# Nanobody mutations against an alphaproteobacterial metal-binding protein

The target is a metal-binding protein from Alphaproteobacteria.

Target sequence: MAAPGVTVFVCVSCRDGGDADMRPGALLLEALRARLTERKLDIAVEPVECLAVCKRPATVAFAGDGKWTYVIGDLDGGVHVDELIDSAQSFAATDNGIVAWKDRPACFKKGVVSRTPPLR

Starting nanobody, numbered sequentially along the chain: QVQLQESGGGLVQSGGSLRLSCAASRNISSFDGIGWYRQAPGNQRELVASIFRKGSTFYVDSVKGRFTISRDIAENTVYLQMNSLNPEDTAVYYCKGLRFSKKELVEYWGKGTQVTVSS

This is the structural model for those sequences.
């Protein structure tokens, strides 16, 4: 079965350091899954407990084999679901995870916290 | 002790409207978000709409433009205004609250309210 080209990890809890007010990830995850199911989009979405970016919730990571991993913060399930899906699709279409700046929705510009090179 | 109680369900003709209420026993501002879910017979419970702590809202495509989620913080109540109903909207509707407490996210569910849309 072909790999989906991206996995979107959604931080479902804001842990460690700044957690009291920052916990929107579980609702973001549910909204993402609902939209992906309705539109029959094949994007893998997985919960994670923490991405260590609790001061900029909600937070996701885009990952794929041989691709740079991006961490994106400041996400809101009522605002960014469609931009996130567009971003994940663009990421999936690349060989190395690097989407040209001009092709990034806003959440994939200012919201990027970090990127990490692939292992190998 | 957190409790959620739905009301406002009933029988309505196609094209009609209903307003559901979800009354909380505790300040709704303490929830990360509150959402409406529905379950038709033989189906999985599915998200319909959510209102997040900051007031932003999410709707699934099948209800967007027809349903409106809102809240009244003073009354500790979340509403779902359902317009242009059709028989496919027939389901038990549940209110769910998500609240972070003591390092874990806790889900609170109401008992559900039946909505039946006749042709």
């Amino acid at each position: 079965m072909a790999a989906p080209g991206v996995t979107v990890f959604v931080c479902v809890s804001c842990r460690d350091g700044g957690d009291a007010d920052m916990r929107p990830g579980a609702l973001l995850l549910e909204a993402l899954r609902a939209r992906l199911t309705e539109r029959k989009l094949d994007i893998a979405v997985e919960p994670v407990e923490c991405l260590a970016v609790c001061k900029r919730p909600a937070t996701v990571a885009f990952a794929g084999d041989g691709k740079w991993t991006y961490v994106i913060g400041d996400l809101d399930g009522g605002v960014h679901v469609d931009e996130l899906i567009d971003s994940a699709q663009s990421f999936a279409a690349t060989d190395n995870g690097i989407v040209a700046w001009k092709d990034r929705p806003a959440c994939f510009k200012k919201g990027v916290v970090s990127r990490t090179p692939p292992l190998r | 002790q957190v409790q959620l109680q739905e009301s406002g369900g009933g029988l309505v003709q196609s094209g009609g409207s209903l307003r559901l209420s979800c009354a909380a026993s505790r300040n709704i501002s303490s929830f990360d978000g509150i959402g409406w879910y529905r379950q038709a017979p033989g189906n999985q419970r599915e998200l319909v709409a959510s209102i997040f702590r900051k007031g932003s809202t999410f709707y699934v495509d099948s209800v967007k433009g027809r349903f409106t989620i809102s809240r009244d913080i003073a009354e500790n109540t979340v509403y779902l205004q359902m317009n242009s109903l059709n028989p496919e909207d027939t389901a038990v509707y549940y209110c769910k609250g998500l609240r972070f407490s003591k390092k874990e996210l806790v889900e609170y569910w109401g008992k559900g309210t039946q909505v039946t849309v006749s042709s």

All structures and effects on binding described here are computed estimates, untested by experiment.

## Design 1: Phe52Tyr

Phe52, in the binder's CDR2 loop, rests against target Leu27, Gly77 and Gly78. For the Phe52Tyr variant, we'd expect stronger binding than for the starting nanobody.

Tyrosine keeps the aromatic ring and adds a hydroxyl. It touches the same residues, so the contacts do not explain the gain. This design becomes the parent sequence, on which further mutations are made.

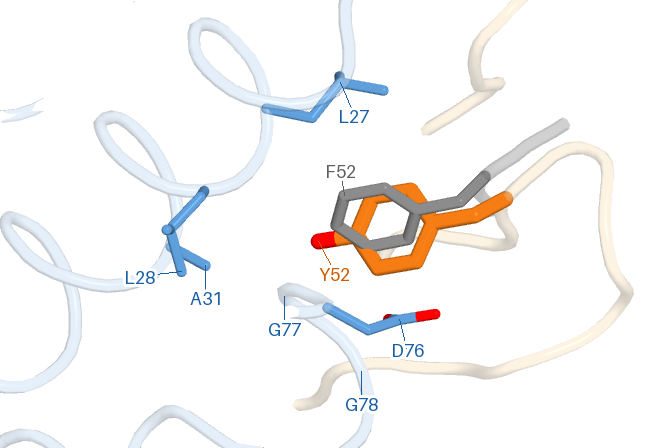
Phe52Tyr, with the old side chain in gray, the new one in orange, and target residues including Leu27, Gly77 and Gly78 in blue. Here and below, any dashes link polar atoms that lie close in one sampled model; a bond that most other predictions lack is treated as absent in the text.

## Design 2: Ser50Leu and Tyr52Ser

In CDR2, Ser50 has no steady partner, while Tyr52 covers target Leu27, Gly77 and Gly78. Taken together, Ser50Leu and Tyr52Ser appear to disfavor predicted binding.

Leu50 reaches target Leu27, Glu30 and Ala31, but Ser52 only grazes Leu27. Losing the ring may outweigh the new packing, although the two effects cannot be separated.

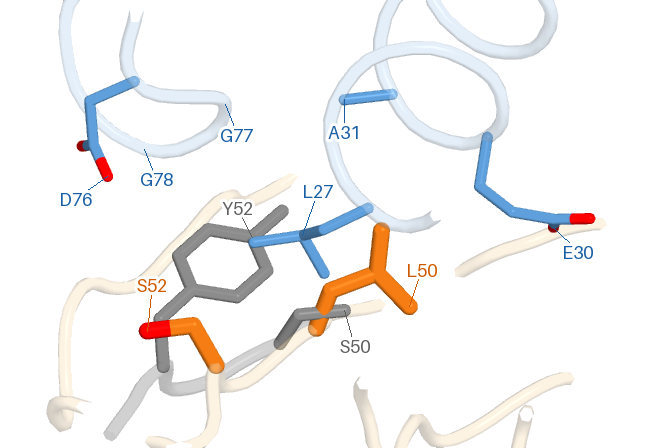
Ser50Leu and Tyr52Ser beside target Leu27, Glu30, Ala31, Gly77 and Gly78.

## Design 3: Ser50Met

Ser50Met alone replaces the binder's small, unengaged serine with a long nonpolar side chain. Benchmarked against the parent sequence, the variant ranks lower for predicted binding.

Met50 merely brushes target Glu30, and binder Leu105 loses contact with target Arg23. As with leucine, a greasy group may be a poor neighbor for the Glu30 carboxylate.

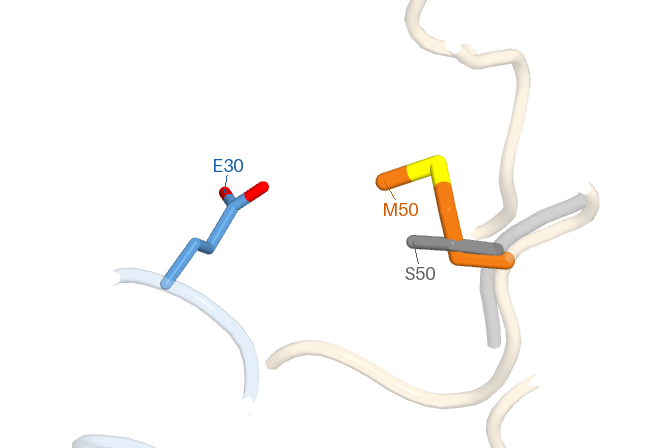
Ser50Met beside target Glu30.

## Design 4: Arg53Lys and Phe58Trp

Within CDR2, Arg53 touches target Met22, and Phe58 lies against target Ala31, Ala34, Arg35 and Val81. The predicted outcome of Arg53Lys with Phe58Trp is a greatly destabilized complex.

The binder cannot be placed reliably, so its new contacts are unknown. Lysine preserves the charge, which casts suspicion on tryptophan's bulk, but either mutation could be responsible.

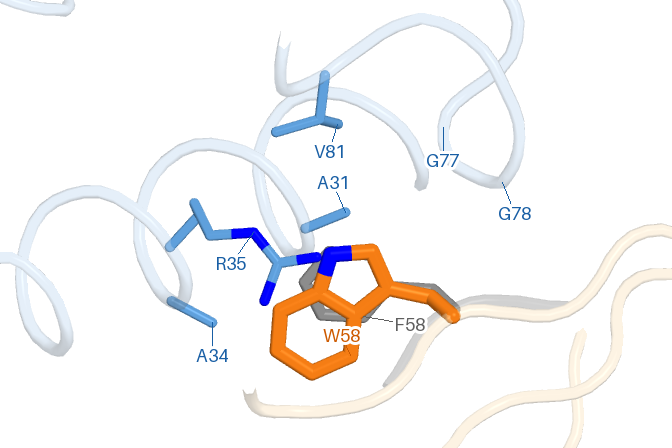
Phe58Trp with target Ala31, Ala34, Arg35 and Val81.

## Design 5: Tyr52Gly and Ser56Tyr

Binder Tyr52 contacts target Leu27, Gly77 and Gly78, while its CDR2 neighbor Ser56 touches Gly78 and hydrogen-bonds to target Asp76. When Tyr52Gly and Ser56Tyr are applied, modeled contact with the target should weaken sharply.

No dependable binding geometry emerges. A ring at 56 apparently cannot replace the one at 52, and glycine may also loosen the loop.

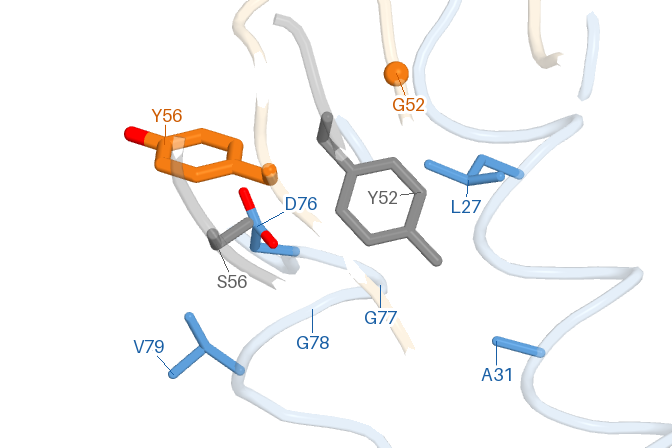
Tyr52Gly and Ser56Tyr with target Leu27, Asp76, Gly77 and Gly78.

## Design 6: Gly33Ser

Gly33, in CDR1, only skims target Leu27. Set against the parent sequence, the Gly33Ser variant is found to be far inferior in computed binding.

Its placement on the target is uncertain. Glycine fits tight spaces and permits unusual backbone angles, and either property might be needed here.

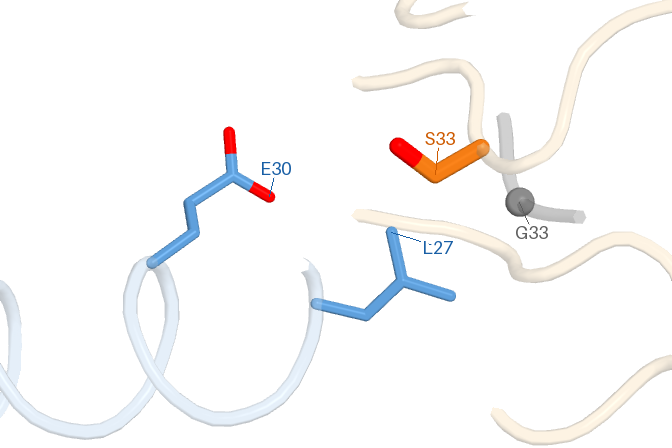
Gly33Ser near target Leu27 and Glu30.

## Design 7: Asp32Tyr and Ser56Asn

Asp32, in CDR1, touches target Met22 and hydrogen-bonds to the backbone of target Arg23. Binder Ser56 engages target Asp76 and Gly78. With Asp32Tyr and Ser56Asn, we'd expect much weaker binding than the parent sequence's.

The modeled complex is too uncertain to interpret. Both mutations replace hydrogen-bonding residues, and the first removes a negative charge near an arginine, a plausible cost.

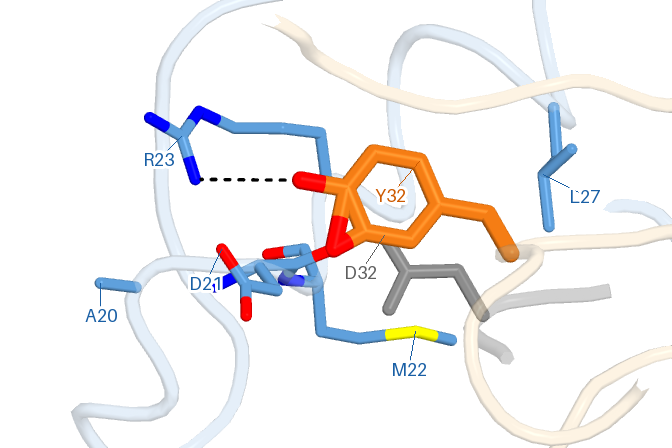
Asp32Tyr with target Met22, Arg23 and Leu27.

## Design 8: Arg53Asn and Phe100Trp

Binder Arg53 leans on target Met22, and Phe100, in CDR3, on target Arg23. As a pair, Arg53Asn and Phe100Trp appear to disfavor predicted binding heavily.

Asn53 still touches Met22, and Trp100 spreads over target Val12, Ser13 and Arg23. Elsewhere, binder Asp32 gains a salt bridge to Arg23, while binder Ser62 loses a backbone hydrogen bond to target Glu38. These mixed changes do not explain so large a drop.

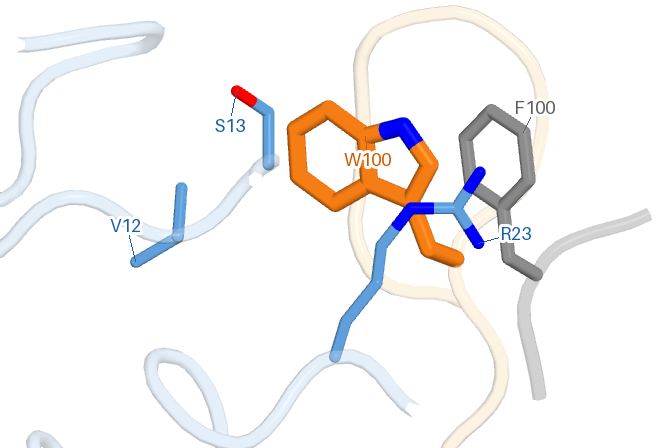
Phe100Trp with target Val12, Ser13 and Arg23, the old binder overlaid on the new pose.

## Design 9: Phe58Leu and Lys103Arg

Binder Phe58 contacts target Ala31, Ala34, Arg35 and Val81, whereas Lys103, in CDR3, has no lasting partner. Compared with the parent sequence, the variant carrying Phe58Leu and Lys103Arg ranks higher for predicted binding.

The binder shifts. Leu58 settles against target Glu30 and Ala31, and Arg103 forms a salt bridge with target Glu49. Binder Asp32 gains a salt bridge to target Arg23, and binder Ser50 a hydrogen bond to Glu30, while CDR2 gives up contacts with target Asp76, Gly77 and Gly78.

The new polar pairings probably repay those losses, though neither mutation can be credited alone. Both enter the parent sequence.

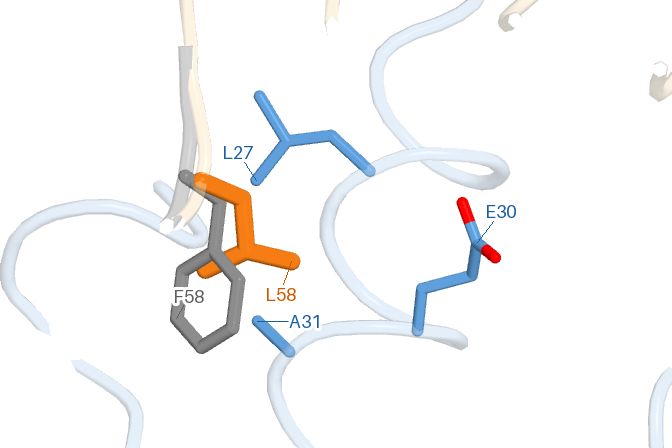
Phe58Leu with target Leu27, Glu30 and Ala31, the old binder overlaid on the new pose.

## Design 10: Arg103Asp

Binder Arg103 pairs with target Glu49, and Arg103Asp reverses its charge. The computed outcome is a severely destabilized complex.

Asp103 puts one carboxylate near another. Attraction likely turns into repulsion, which supports a role for positive charge at this position.

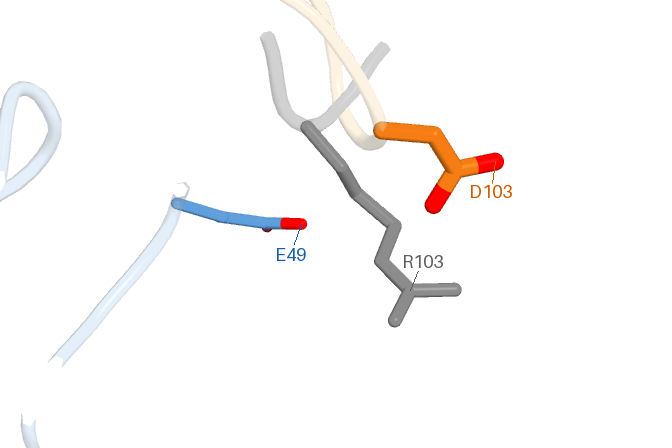
Arg103Asp opposite target Glu49.

## Design 11: Tyr52Arg and Phe100Ile

Binder Tyr52 now touches target Met22 and Leu27 and hydrogen-bonds to target Glu30. Binder Phe100 meets target Val12, Ser13, Arg23 and Glu49. With Tyr52Arg and Phe100Ile applied, the predicted hold on the target should weaken greatly.

No reliable arrangement is found. Two flat aromatic faces disappear at once, and flexible arginine or branched isoleucine may fail to reproduce their packing.

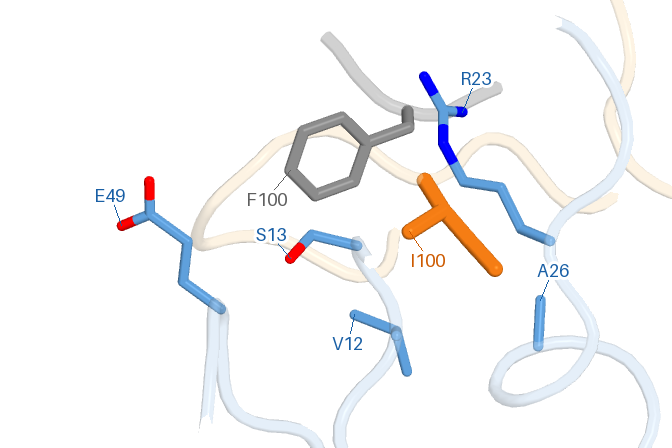
Phe100Ile with target Val12, Ser13, Arg23 and Glu49.

## Design 12: Leu98Tyr

Leu98, in CDR3, sits against target Glu30. When the Leu98Tyr variant is set against the parent sequence, its predicted binding proves far inferior.

The new contacts cannot be assigned with confidence. Several binder side chains already converge on Glu30, so a larger ring may crowd them.

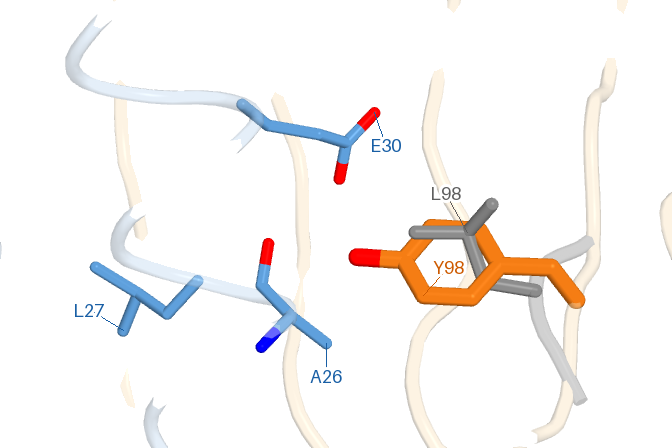
Leu98Tyr with target Ala26, Leu27 and Glu30, the variant overlaid on the earlier design's pose.

## Design 13: Lys54Gly and Ser56Ile

In CDR2, Lys54 forms a salt bridge with target Asp16 and touches target Asp19 and Met22, while Ser56 hardly reaches target Leu27. For Lys54Gly with Ser56Ile, we'd expect binding to be stronger than the parent sequence's.

Gly54 only grazes target Ala20, and Ile56 lightly meets Met22 and Leu27. Binder framework residue Leu47 gains contact with target Glu30. With a salt bridge lost, the contacts offer no clear explanation, though the loop may sit more comfortably. Both mutations are carried forward.

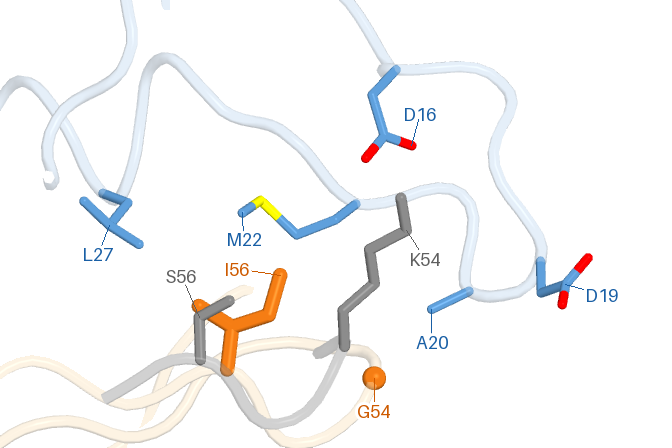
Lys54Gly and Ser56Ile with target Asp16, Asp19, Ala20, Met22 and Leu27.

## Design 14: Asp32Glu and Tyr52Lys

Binder Asp32 pairs with target Arg23, while binder Tyr52 contacts target Leu27 and Glu30. Taken jointly, Asp32Glu and Tyr52Lys appear highly unfavorable for modeled binding.

The binder's position is left unresolved. Glutamate keeps the charge but may overreach, and lysine lacks the ring, so either could contribute.

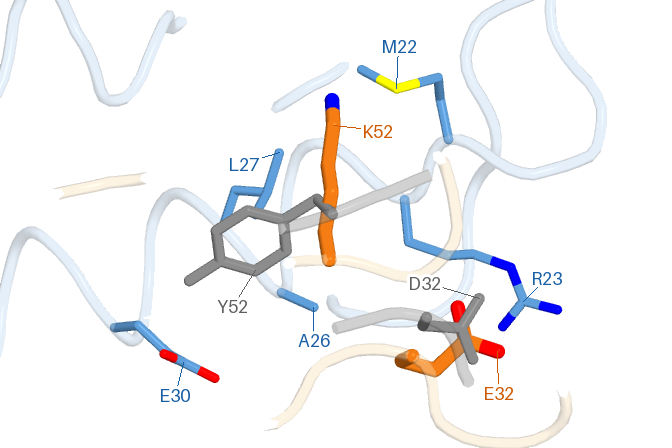
Asp32Glu and Tyr52Lys with target Arg23, Leu27 and Glu30.

## Design 15: Ser50Lys and Tyr52Phe

Binder Ser50 and Tyr52 both hydrogen-bond to target Glu30. Benchmarked against the parent sequence, Ser50Lys with Tyr52Phe ranks far lower for predicted binding.

No trustworthy structure results. Both hydroxyls are gone, and lysine, despite its complementary charge, may be too long for position 50.

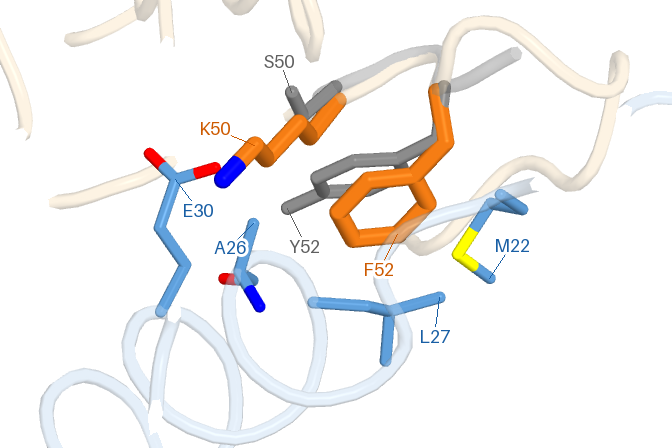
Ser50Lys and Tyr52Phe with target Leu27 and Glu30, the variant overlaid on the earlier design's pose.

## Design 16: Arg53Tyr

Binder Arg53 rests on target Met22, close to the like charge of target Arg15. The predicted outcome of Arg53Tyr is a much less stable complex.

The binder moves, Tyr53 meets target Arg23, and binder Leu47 and Ser50 lose their contacts with target Glu30. That disruption may cost more than removing the repulsion saves.

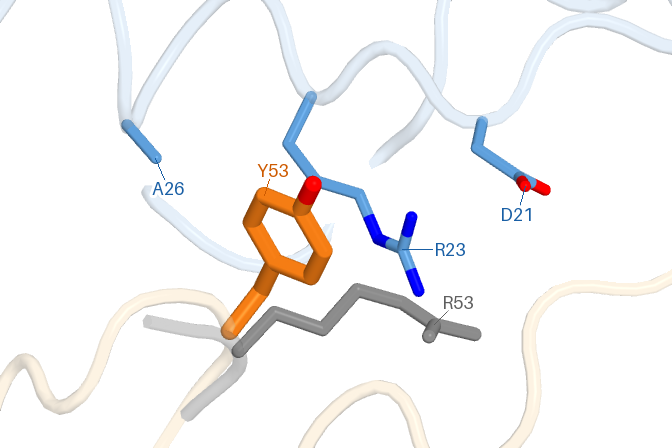
Arg53Tyr with target Asp21, Arg23 and Ala26, the old binder overlaid on the new pose.

## What the target wants from a binder

Design 13 is the best overall, with predicted binding far better than the starting nanobody's and a confidently modeled interface. It carries Phe52Tyr, Lys54Gly, Ser56Ile, Phe58Leu and Lys103Arg.

Final sequence: QVQLQESGGGLVQSGGSLRLSCAASRNISSFDGIGWYRQAPGNQRELVASIYRGGITLYVDSVKGRFTISRDIAENTVYLQMNSLNPEDTAVYYCKGLRFSKRELVEYWGKGTQVTVSS

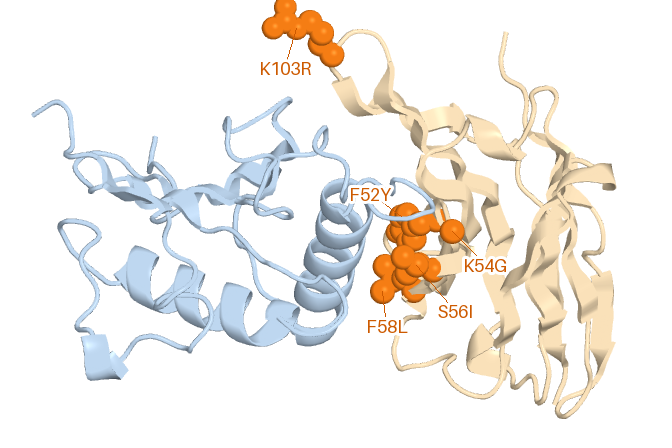
The final complex, with the target in pale blue, the binder in pale orange, and side chains that differ from the start as orange spheres.

The predictions favor a binder that surrounds the target's helical Glu30, with hydrogen bonds from Tyr37, Ser50 and Tyr52, a salt bridge from Lys96, and packing from Leu47, Leu58 and Leu98. Around this center, they favor opposite charges: binder Asp32, Asp61 and Arg103 face target Arg23, Arg35 and Glu49, respectively. Aromatic rings appear to suit binder position 52, over target Leu27, and position 100, over target Val12, Ser13 and Arg23.

On the binder, the predictions argue against enlarging Gly33, Ser50 or Leu98, placing an acid at 103, or putting tyrosine at 53. Removing the ring at 52 also looks unfavorable, although that evidence comes only from paired mutations.